The target was a bacterial phosphoenolpyruvate--glycerone phosphotransferase, possibly a single domain of the protein. Its binding site was a mostly helical surface, with a hydrophobic patch bordered by charged and polar side chains.

Target sequence: MGGFKNADGKPVLLRMVKEIQDNKAYLGEVDGLIGDGDHGMNMNKGFTVFETRFKDEDISFTDGLDELGMILLNEIGGSMGPIYGTIFMDMAEAGAELEEISLEDFGGMLTAGLDGLCGIVEAKVGDKTLVDTLSPAAKAVGDGAKAGEDFAGTLDKMKEAARAGRDSTKDMTAKYGRSSRLGERSRGVLDAGATSCCIILEAMADGIKEILNG

Starting minibinder, 94 residues: SKELARAGRHQNGYTVRLISIIMLLALELKESGQPDPAIEQEIKDLLKKLKVAYAEYEKVVEAFKAAGMSAGAARAEEVLASVEQLLRELYASQ

Predicted structure:
Amino acid sequence: MGGFKNADGKPVLLRMVKEIQDNKAYLGEVDGLIGDGDHGMNMNKGFTVFETRFKDEDISFTDGLDELGMILLNEIGGSMGPIYGTIFMDMAEAGAELEEISLEDFGGMLTAGLDGLCGIVEAKVGDKTLVDTLSPAAKAVGDGAKAGEDFAGTLDKMKEAARAGRDSTKDMTAKYGRSSRLGERSRGVLDAGATSCCIILEAMADGIKEILNG
Amino acid sequence: SKELARAGRHQNGYTVRLISIIMLLALELKESGQPDPAIEQEIKDLLKKLKVAYAEYEKVVEAFKAAGMSAGAARAEEVLASVEQLLRELYASQ
């Protein structure tokens, strides 16, 4: 009733690919201000491997997330491979048996991804990481599901929450990763992981909304 | 069966989580540039768990093949290959 078919979800994944590819240089710029500048390259590499393997193959939303997560775990350097790999594979596991993904189901998938991440890192909201984007986004979807809101409207709220979470990292002092060595000097710059997470979540929201309107 | 698929997914998730934690801890050691006995011991403990998980996951591959679930078997073999790659990378860095 208020969901999309899991089997129809490949276009959502390909929109995520497109948005990461289009933002490769931007992510490199954000990461390069307080990191080593390879985040854009790493994200582009992993998402492009997924595209190359699956653009001509049938794959569901959750099977595609699972494969994307495994690709990121295996193919990209640095901490974002295991971080995004865990998020996507735990989202995939949470939705693996679903033929149709409701708003409540999608919220459960986001929460499972967040919980999986928090099981492998100690970062919390406020620590200048991608948790600052994913946590409020997952909360917005969960709140919308509990309130009985429609899927498309809740996805707009998810995008707003993701953007606010990303933007909030600008004023934070990094506690983890390479940027933590800068201390107060990390303030004034967005976190690269929070930024890529926002790009991904916005693409996911837009892709799902297209299916819901079709 | 659905029970076998669920068991396979749970074993897959457990194994991937071990791989992810070990990779993050190894990166932390590399980036710190100094020994950290607590992190080194945690990696050793997790590698013991990973060896057990590998053996259990080989059983999952065998069960998928016996049930004719070729896609599940192929996916499980990818996870086994990821464990092997991680082990090669960890020992190559010593």
């Amino acid at each position: 009733m208020g969901g999309f078919k899991n089997a129809d979800g490949k276009p959502v994944l390909l929109r995520m690919v497109k948005e990461i590819q289009d933002n490769k240089a931007y992510l490199g710029e954000v990461d390069g201000l307080i990191g080593d500048g390879d985040h854009g390259m790493n994200m582009n590499k992993g998402f492009t491997v997924f595209e190359t393997r699956f653009k001509d193959e049938d794959i569901s939303f959750t099977d595609g997330l699972d494969e994307l997560g495994m690709i990121l775990l295996n193919e990209i350097g640095g901490s974002m491979g295991p971080i995004y790999g865990t998020i996507f594979m735990d989202m995939a596991e949470a939705g693996a048996e679903l033929e149709e993904i409701s708003l409540e189901d999608f919220g459960g998938m986001l929460t499972a991804g967040l919980d999986g991440l928090c099981g492998i890192v100690e970062a919390k909201v406020g620590d200048k990481t991608l948790v600052d984007t994913l946590s409020p986004a997952a909360k917005a979807v969960g709140d919308g599901a509990k309130a009985g809101e429609d899927f498309a409207g809740t996805l707009d709220k998810m995008k707003e929450a993701a953007r606010a979470g990303r933007d909030s990292t600008k004023d934070m002092t990094a506690k983890y990763g390479r940027s933590s060595r800068l201390g107060e000097r990390s303030r004034g710059v967005l976190d690269a992981g929070a930024t890529s997470c926002c790009i991904i979540l916005e693409a996911m929201a837009d892709g799902i909304k297209e299916i819901l309107n079709g | 069966s659905k029970e076998l698929a669920r068991a396979g997914r749970h074993q897959n998730g457990y194994t991937v989580r071990l791989i992810s934690i070990i990779m993050l801890l190894a990166l932390e050691l590399k980036e710190s540039g100094q020994p950290d006995p607590a992190i080194e011991q945690e990696i050793k403990d997790l590698l013991k768990k990973l060896k057990v998980a590998y053996a259990e996951y080989e059983k999952v591959v065998e069960a998928f093949k016996a049930a004719g679930m070729s896609a599940g078997a192929a996916r499980a073999e990818e996870v086994l290959a990821s464990v092997e790659q991680l082990l090669r990378e960890l020992y190559a860095s010593q």

In the starting design, binder helix 1 lay across target P82, I83 and I120, and made salt bridges to target E97 at one end and R178 at the other. Binder helix 3 ran past target D66, E67, M70 and N74. All structures and binding outcomes here were computed, not measured. Each variant was built on, and compared with, the best design up to that point, called the reference.

## Variant 1: L24H

Following L24H, the target was predicted to be bound far more weakly than by the reference, here the starting design. Binder L24, on helix 1, had nestled against target S79, P82, I83 and I120. With histidine there, the binder could not be placed reliably. A polar ring probably suited this largely hydrophobic patch poorly.

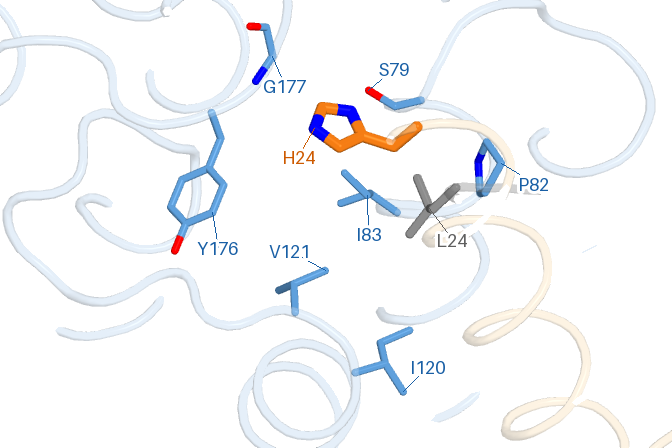
L24H beside target S79, P82, I83 and I120, with the old side chain in gray, the new one in orange and target residues in blue. In every panel, a dashed line is a polar contact in that particular model; the text goes by what most predictions agree on, which may be fewer bonds.

## Variant 2: R75K

Predicted binding by the R75K variant trailed that of the reference. Binder R75, on helix 3, had paired with target D66 and rested against M70. Lysine formed salt bridges with target D66 and E67 but lost M70, while binder E78 gained a salt bridge to target R53. Positive charge alone apparently did not replace arginine's longer reach and broad guanidinium group.

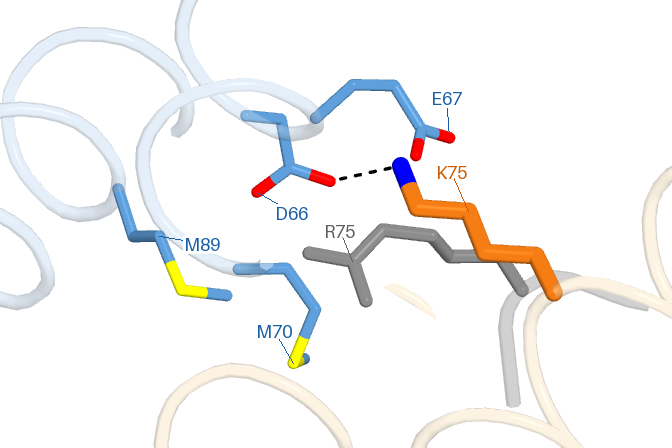
R75K with target D66, E67, M70 and M89.

## Variant 3: K48A

Introducing K48A increased the binder's predicted affinity, and the mutation was carried forward. Neither lysine nor alanine at this helix 2 position touched the target consistently. Elsewhere, binder R75 gained packing against target D66 and a hydrogen bond to its backbone. Alanine favors helices and may have steadied the fold, but the contacts at position 48 did not explain the gain.

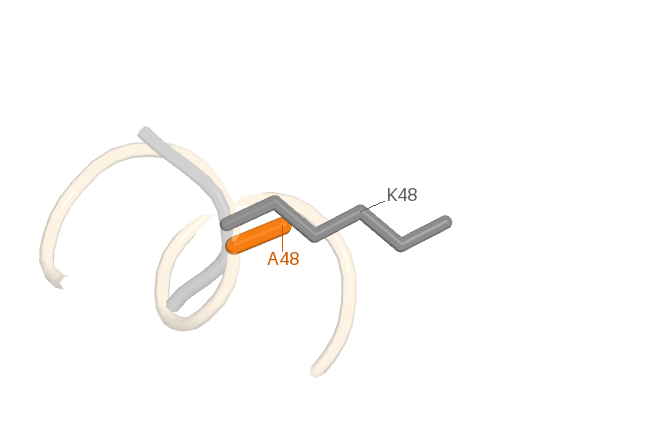
K48A, with no target residue near enough to be drawn.

## Variant 4: E31A

For the binder carrying E31A, modelled association was disfavored relative to the reference. Binder E31, on helix 1, had formed a salt bridge with target R178. Alanine offered only a backbone hydrogen bond with target R181, and binder R75 lost its packing against target D66. The charge pair at this end of the helix therefore seemed to contribute.

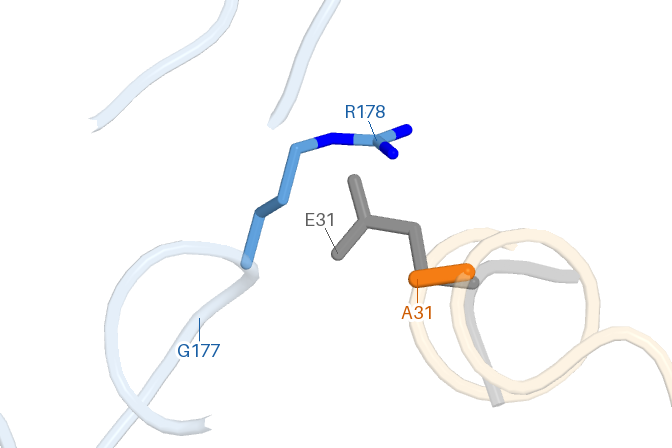
E31A next to target G177 and R178.

## Variant 5: R75E

Introducing R75E sharply lowered the computed affinity. The arginine had engaged target D66 through a salt bridge, a backbone hydrogen bond and packing, and had also lain against M70. The glutamate variant gave no dependable binding geometry. Repulsion was the likely cause, since an acid here would face target D66 and E67.

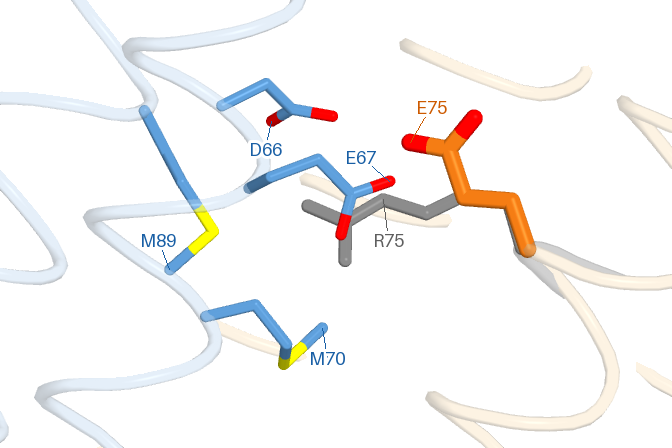
R75E laid onto the reference's pose, with target D66, E67, M70 and M89.

## Variant 6: I21K

The I21K variant outperformed the reference in predicted binding, making K48A/I21K the new reference. On helix 1, lysine leaned on target I120 as isoleucine had. Binder S20 gained a hydrogen bond to the backbone of target P82, while binder Q85 lost one to the backbone of target N74. Lysine may have suited the rim of the patch because its carbon chain can cover a hydrophobic neighbor while its charge stays in water.

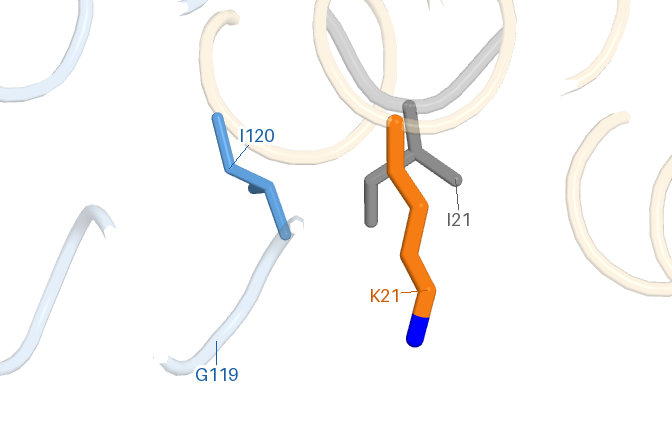
I21K beside target G119 and I120.

## Variant 7: S20M

After S20M, the target was expected to be held far more weakly than by the reference. Binder S20, on helix 1, had fitted against target P82 and I120, with hydrogen bonds to T86 and the P82 backbone. Methionine made neither bond and contacted target L73, P82 and G85. Binder V16 lost target L73, although binder R9 gained packing against target E97. The longer side chain probably crowded a closely fitting part of the interface.

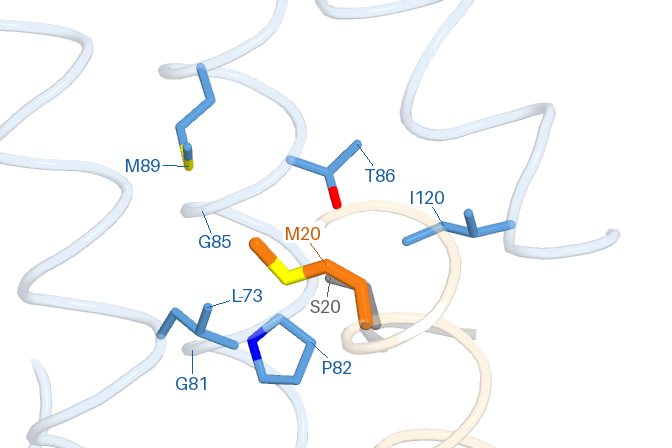
S20M among target L73, P82, G85, T86 and I120.

## Variant 8: L24G/E78Y

Modelled binding by the L24G/E78Y variant fell far behind that of the reference. Binder L24 had covered the hydrophobic patch, while E78, on helix 3, had touched target M70 and sat near the similarly charged E67. No trustworthy placement emerged for the variant. Glycine removes the side chain and tends to destabilize helices, which made L24G a plausible cause, but the two mutations were not tested separately.

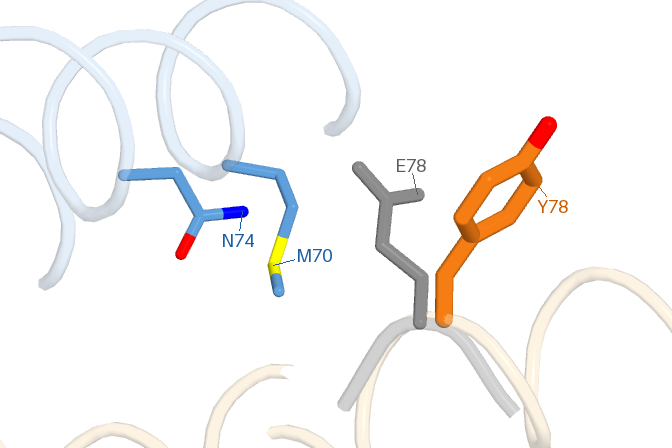
E78Y laid onto the reference's pose, with target M70 and N74.

## Variant 9: L24A

Introducing L24A greatly decreased the predicted affinity. Where leucine had met target S79, P82, I83 and I120, alanine only grazed P82 and I120. Along helix 1, binder V16 lost target L73, binder S20 its bond to the target P82 backbone, and binder E31 its salt bridge to target R178. A new salt bridge from binder R17 to target E93 did not compensate. Because alanine suits helices, the result pointed to a need for hydrophobic bulk.

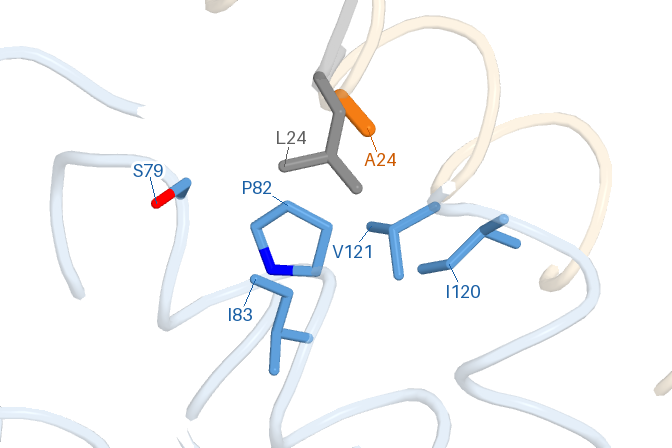
L24A with target S79, P82, I83, I120 and V121.

## Variant 10: S20W

With S20W, computed association was strongly disfavored relative to the reference. Serine had sat among target P82, T86 and I120, whereas the tryptophan variant could not be positioned with any certainty. Together with S20M, this suggested too little room for a large side chain.

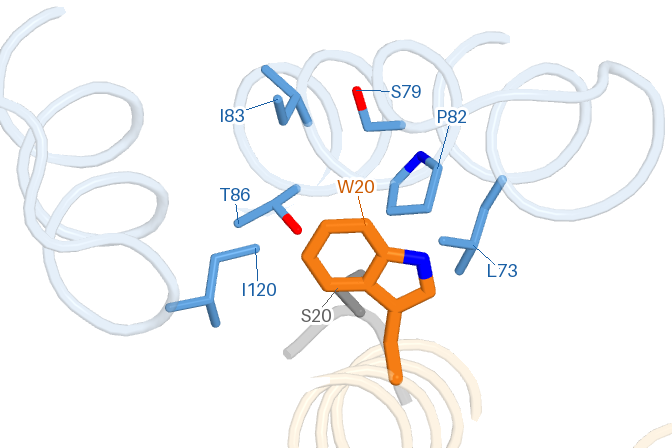
S20W with target L73, P82, T86 and I120.

## Variant 11: R75N

Introducing R75N lowered the binder's expected affinity. Asparagine still touched target M70 and hydrogen-bonded to D66, but arginine's salt bridges to D66 and E67 were gone. Binder S20 lost target I120 and its bond to the P82 backbone, target L73 met binder V79 instead of V16, and binder R17 paired with target E93. A short, neutral side chain seemed only a partial substitute beside the two acids.

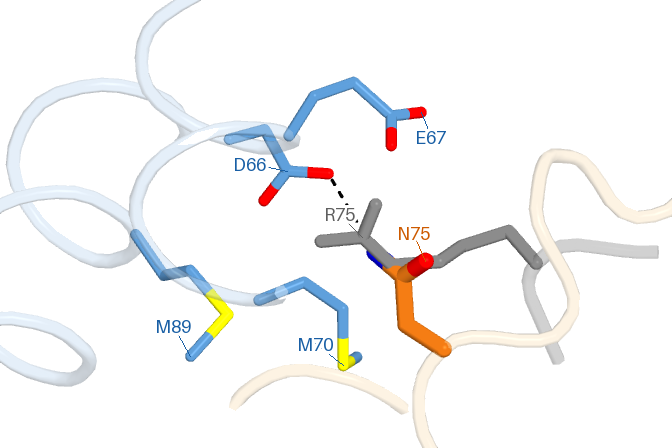
R75N near target D66, E67, M70 and M89.

## Variant 12: R75N/E78L

The R75N/E78L pair underperformed the reference in predicted binding. Binder N75 made only glancing contact with target E67 and M70, without arginine's salt bridges. Binder L78 just brushed target N74, whereas glutamate had rested on M70. Binder S20 again lost target I120 and its bond to the P82 backbone. Removing the like charge near target E67 was thus not enough to rescue R75N.

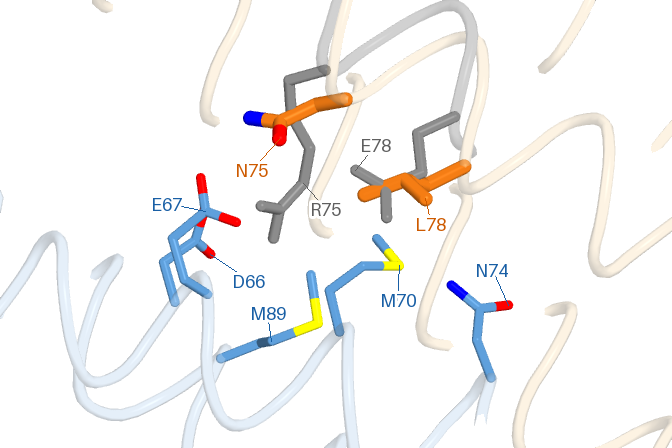
R75N/E78L with target D66, E67, M70 and N74.

## Variant 13: H10N

Following H10N, the target was predicted to be bound about as well as by the reference, which was retained. Both side chains at this helix 1 position only skimmed target E93. Binder R17 gained a salt bridge to that residue, while binder V16 lost target L73 and binder R75 lost its bridge to target E67. Such light contact at position 10 probably left little at stake.

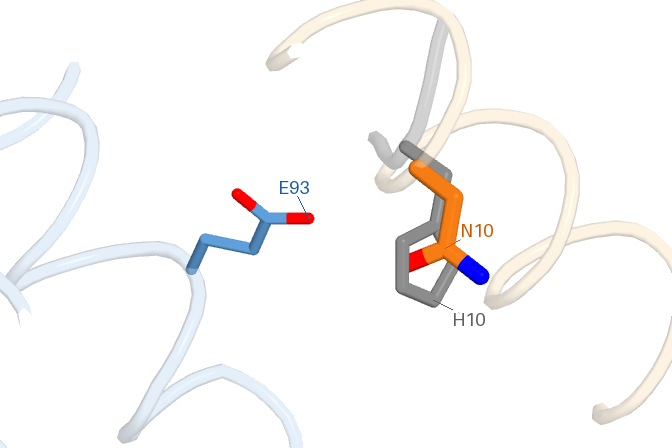
H10N beside target E93.

## Variant 14: S20A

Computed binding by the S20A variant resembled that of the reference, and serine was kept. Alanine preserved the packing against target P82 and I120 but lacked the hydrogen bonds to T86 and the P82 backbone. Set beside S20M and S20W, this implied that small size mattered more here than the hydroxyl group.

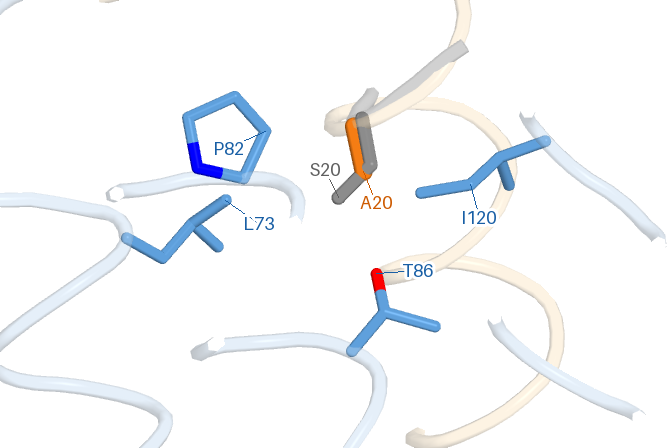
S20A among target L73, P82, T86 and I120.

## Variant 15: Y57T/Q85R

Introducing Y57T/Q85R increased the predicted affinity, and both mutations joined K48A/I21K in the reference. Position 57, on helix 2, had no lasting target contact before or after. On helix 3, Q85 had also lacked one, but arginine lay against target N74 and hydrogen-bonded to it. Binder E78 lost target M70, and binder E42 came near the similarly charged target E122. The N74 contact was a plausible source of the gain, though no variant isolated either mutation.

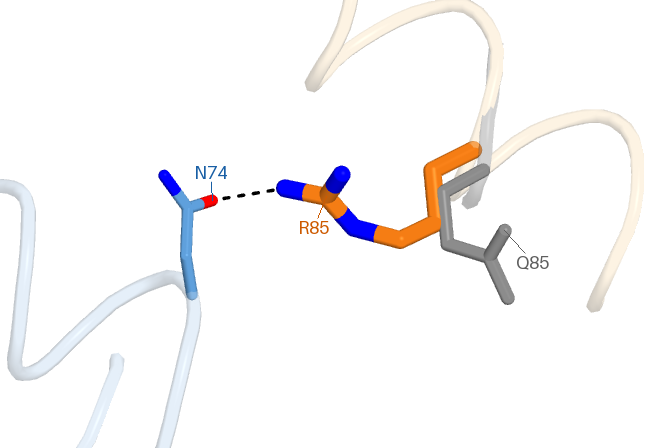
Q85R next to target N74.

## Variant 16: L24I

For the binder carrying L24I, modelled association was on par with the reference, so leucine stayed. Isoleucine kept the contacts with target P82, I83 and I120 and gave up only S79. The patch appeared to tolerate different branching when size and hydrophobicity were preserved.

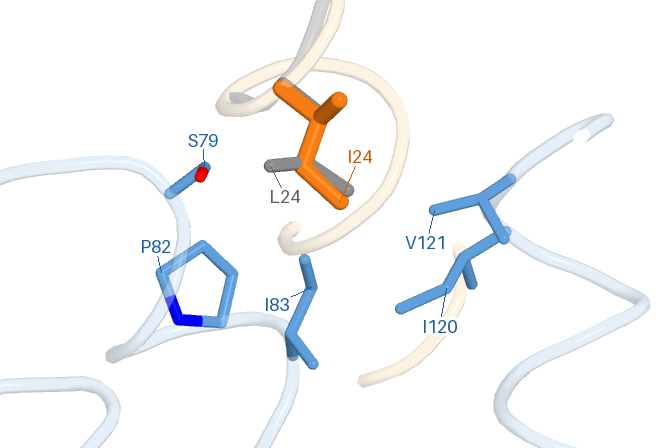
L24I with target S79, P82, I83, I120 and V121.

## Variant 17: R6K/S20I

Introducing R6K/S20I lowered the computed affinity. On helix 1, binder R6 had formed a salt bridge with target E97, whereas lysine found no regular partner. Binder I20 contacted target L73, T86 and I120, without serine's hydrogen bonds or its packing against P82. Binder H10, V16 and K21 lost contacts with target E93, L73 and I120, respectively. Crowding at position 20, the missing salt bridge or both could have been responsible.

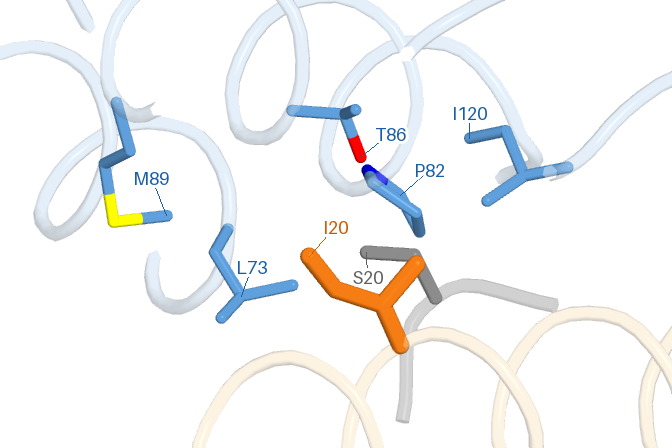
S20I among target L73, P82, T86, M89 and I120.

## The resulting design

The best design overall carried I21K/K48A/Y57T/Q85R. It was predicted to bind far better than the starting design, and its interface was modelled with confidence.

Final sequence: SKELARAGRHQNGYTVRLISKIMLLALELKESGQPDPAIEQEIKDLLAKLKVAYAETEKVVEAFKAAGMSAGAARAEEVLASVERLLRELYASQ

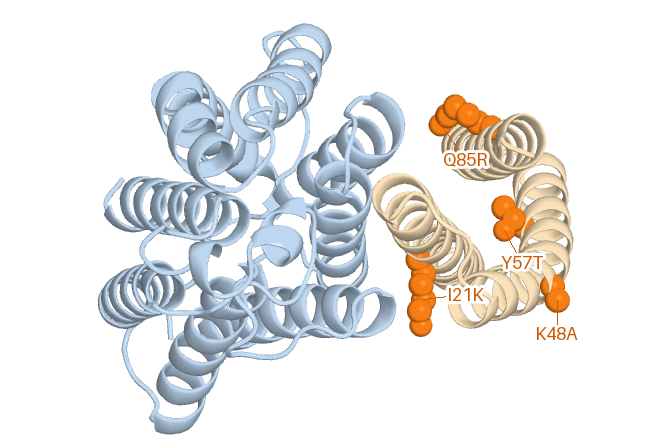
The whole final complex, with the target in pale blue, the binder in pale orange and the side chains that differ from the start as orange spheres.

## What the predictions favored

On binder helix 1, the predictions favored leucine or isoleucine at position 24 to cover target P82, I83 and I120, with a small serine or alanine one turn away at position 20. Lysine was preferred to isoleucine at position 21, beside target I120, and glutamate to alanine at position 31, opposite target R178. The best design also paired binder R6 and R9 with target E97, and binder R17 with target D90, though none of these arginines was mutated alone.

On binder helix 3, they favored arginine at position 75, which reached target D66, E67 and M70 together. Arginine at position 85, against target N74, was favored in combination with Y57T. Alanine at position 48 on helix 2 helped without a steady target contact.

The changes to avoid most were histidine or a very small residue at position 24, a large one at position 20, and an acid at position 75. Lysine or asparagine at position 75, or alanine at position 31, carried a smaller but clear predicted cost.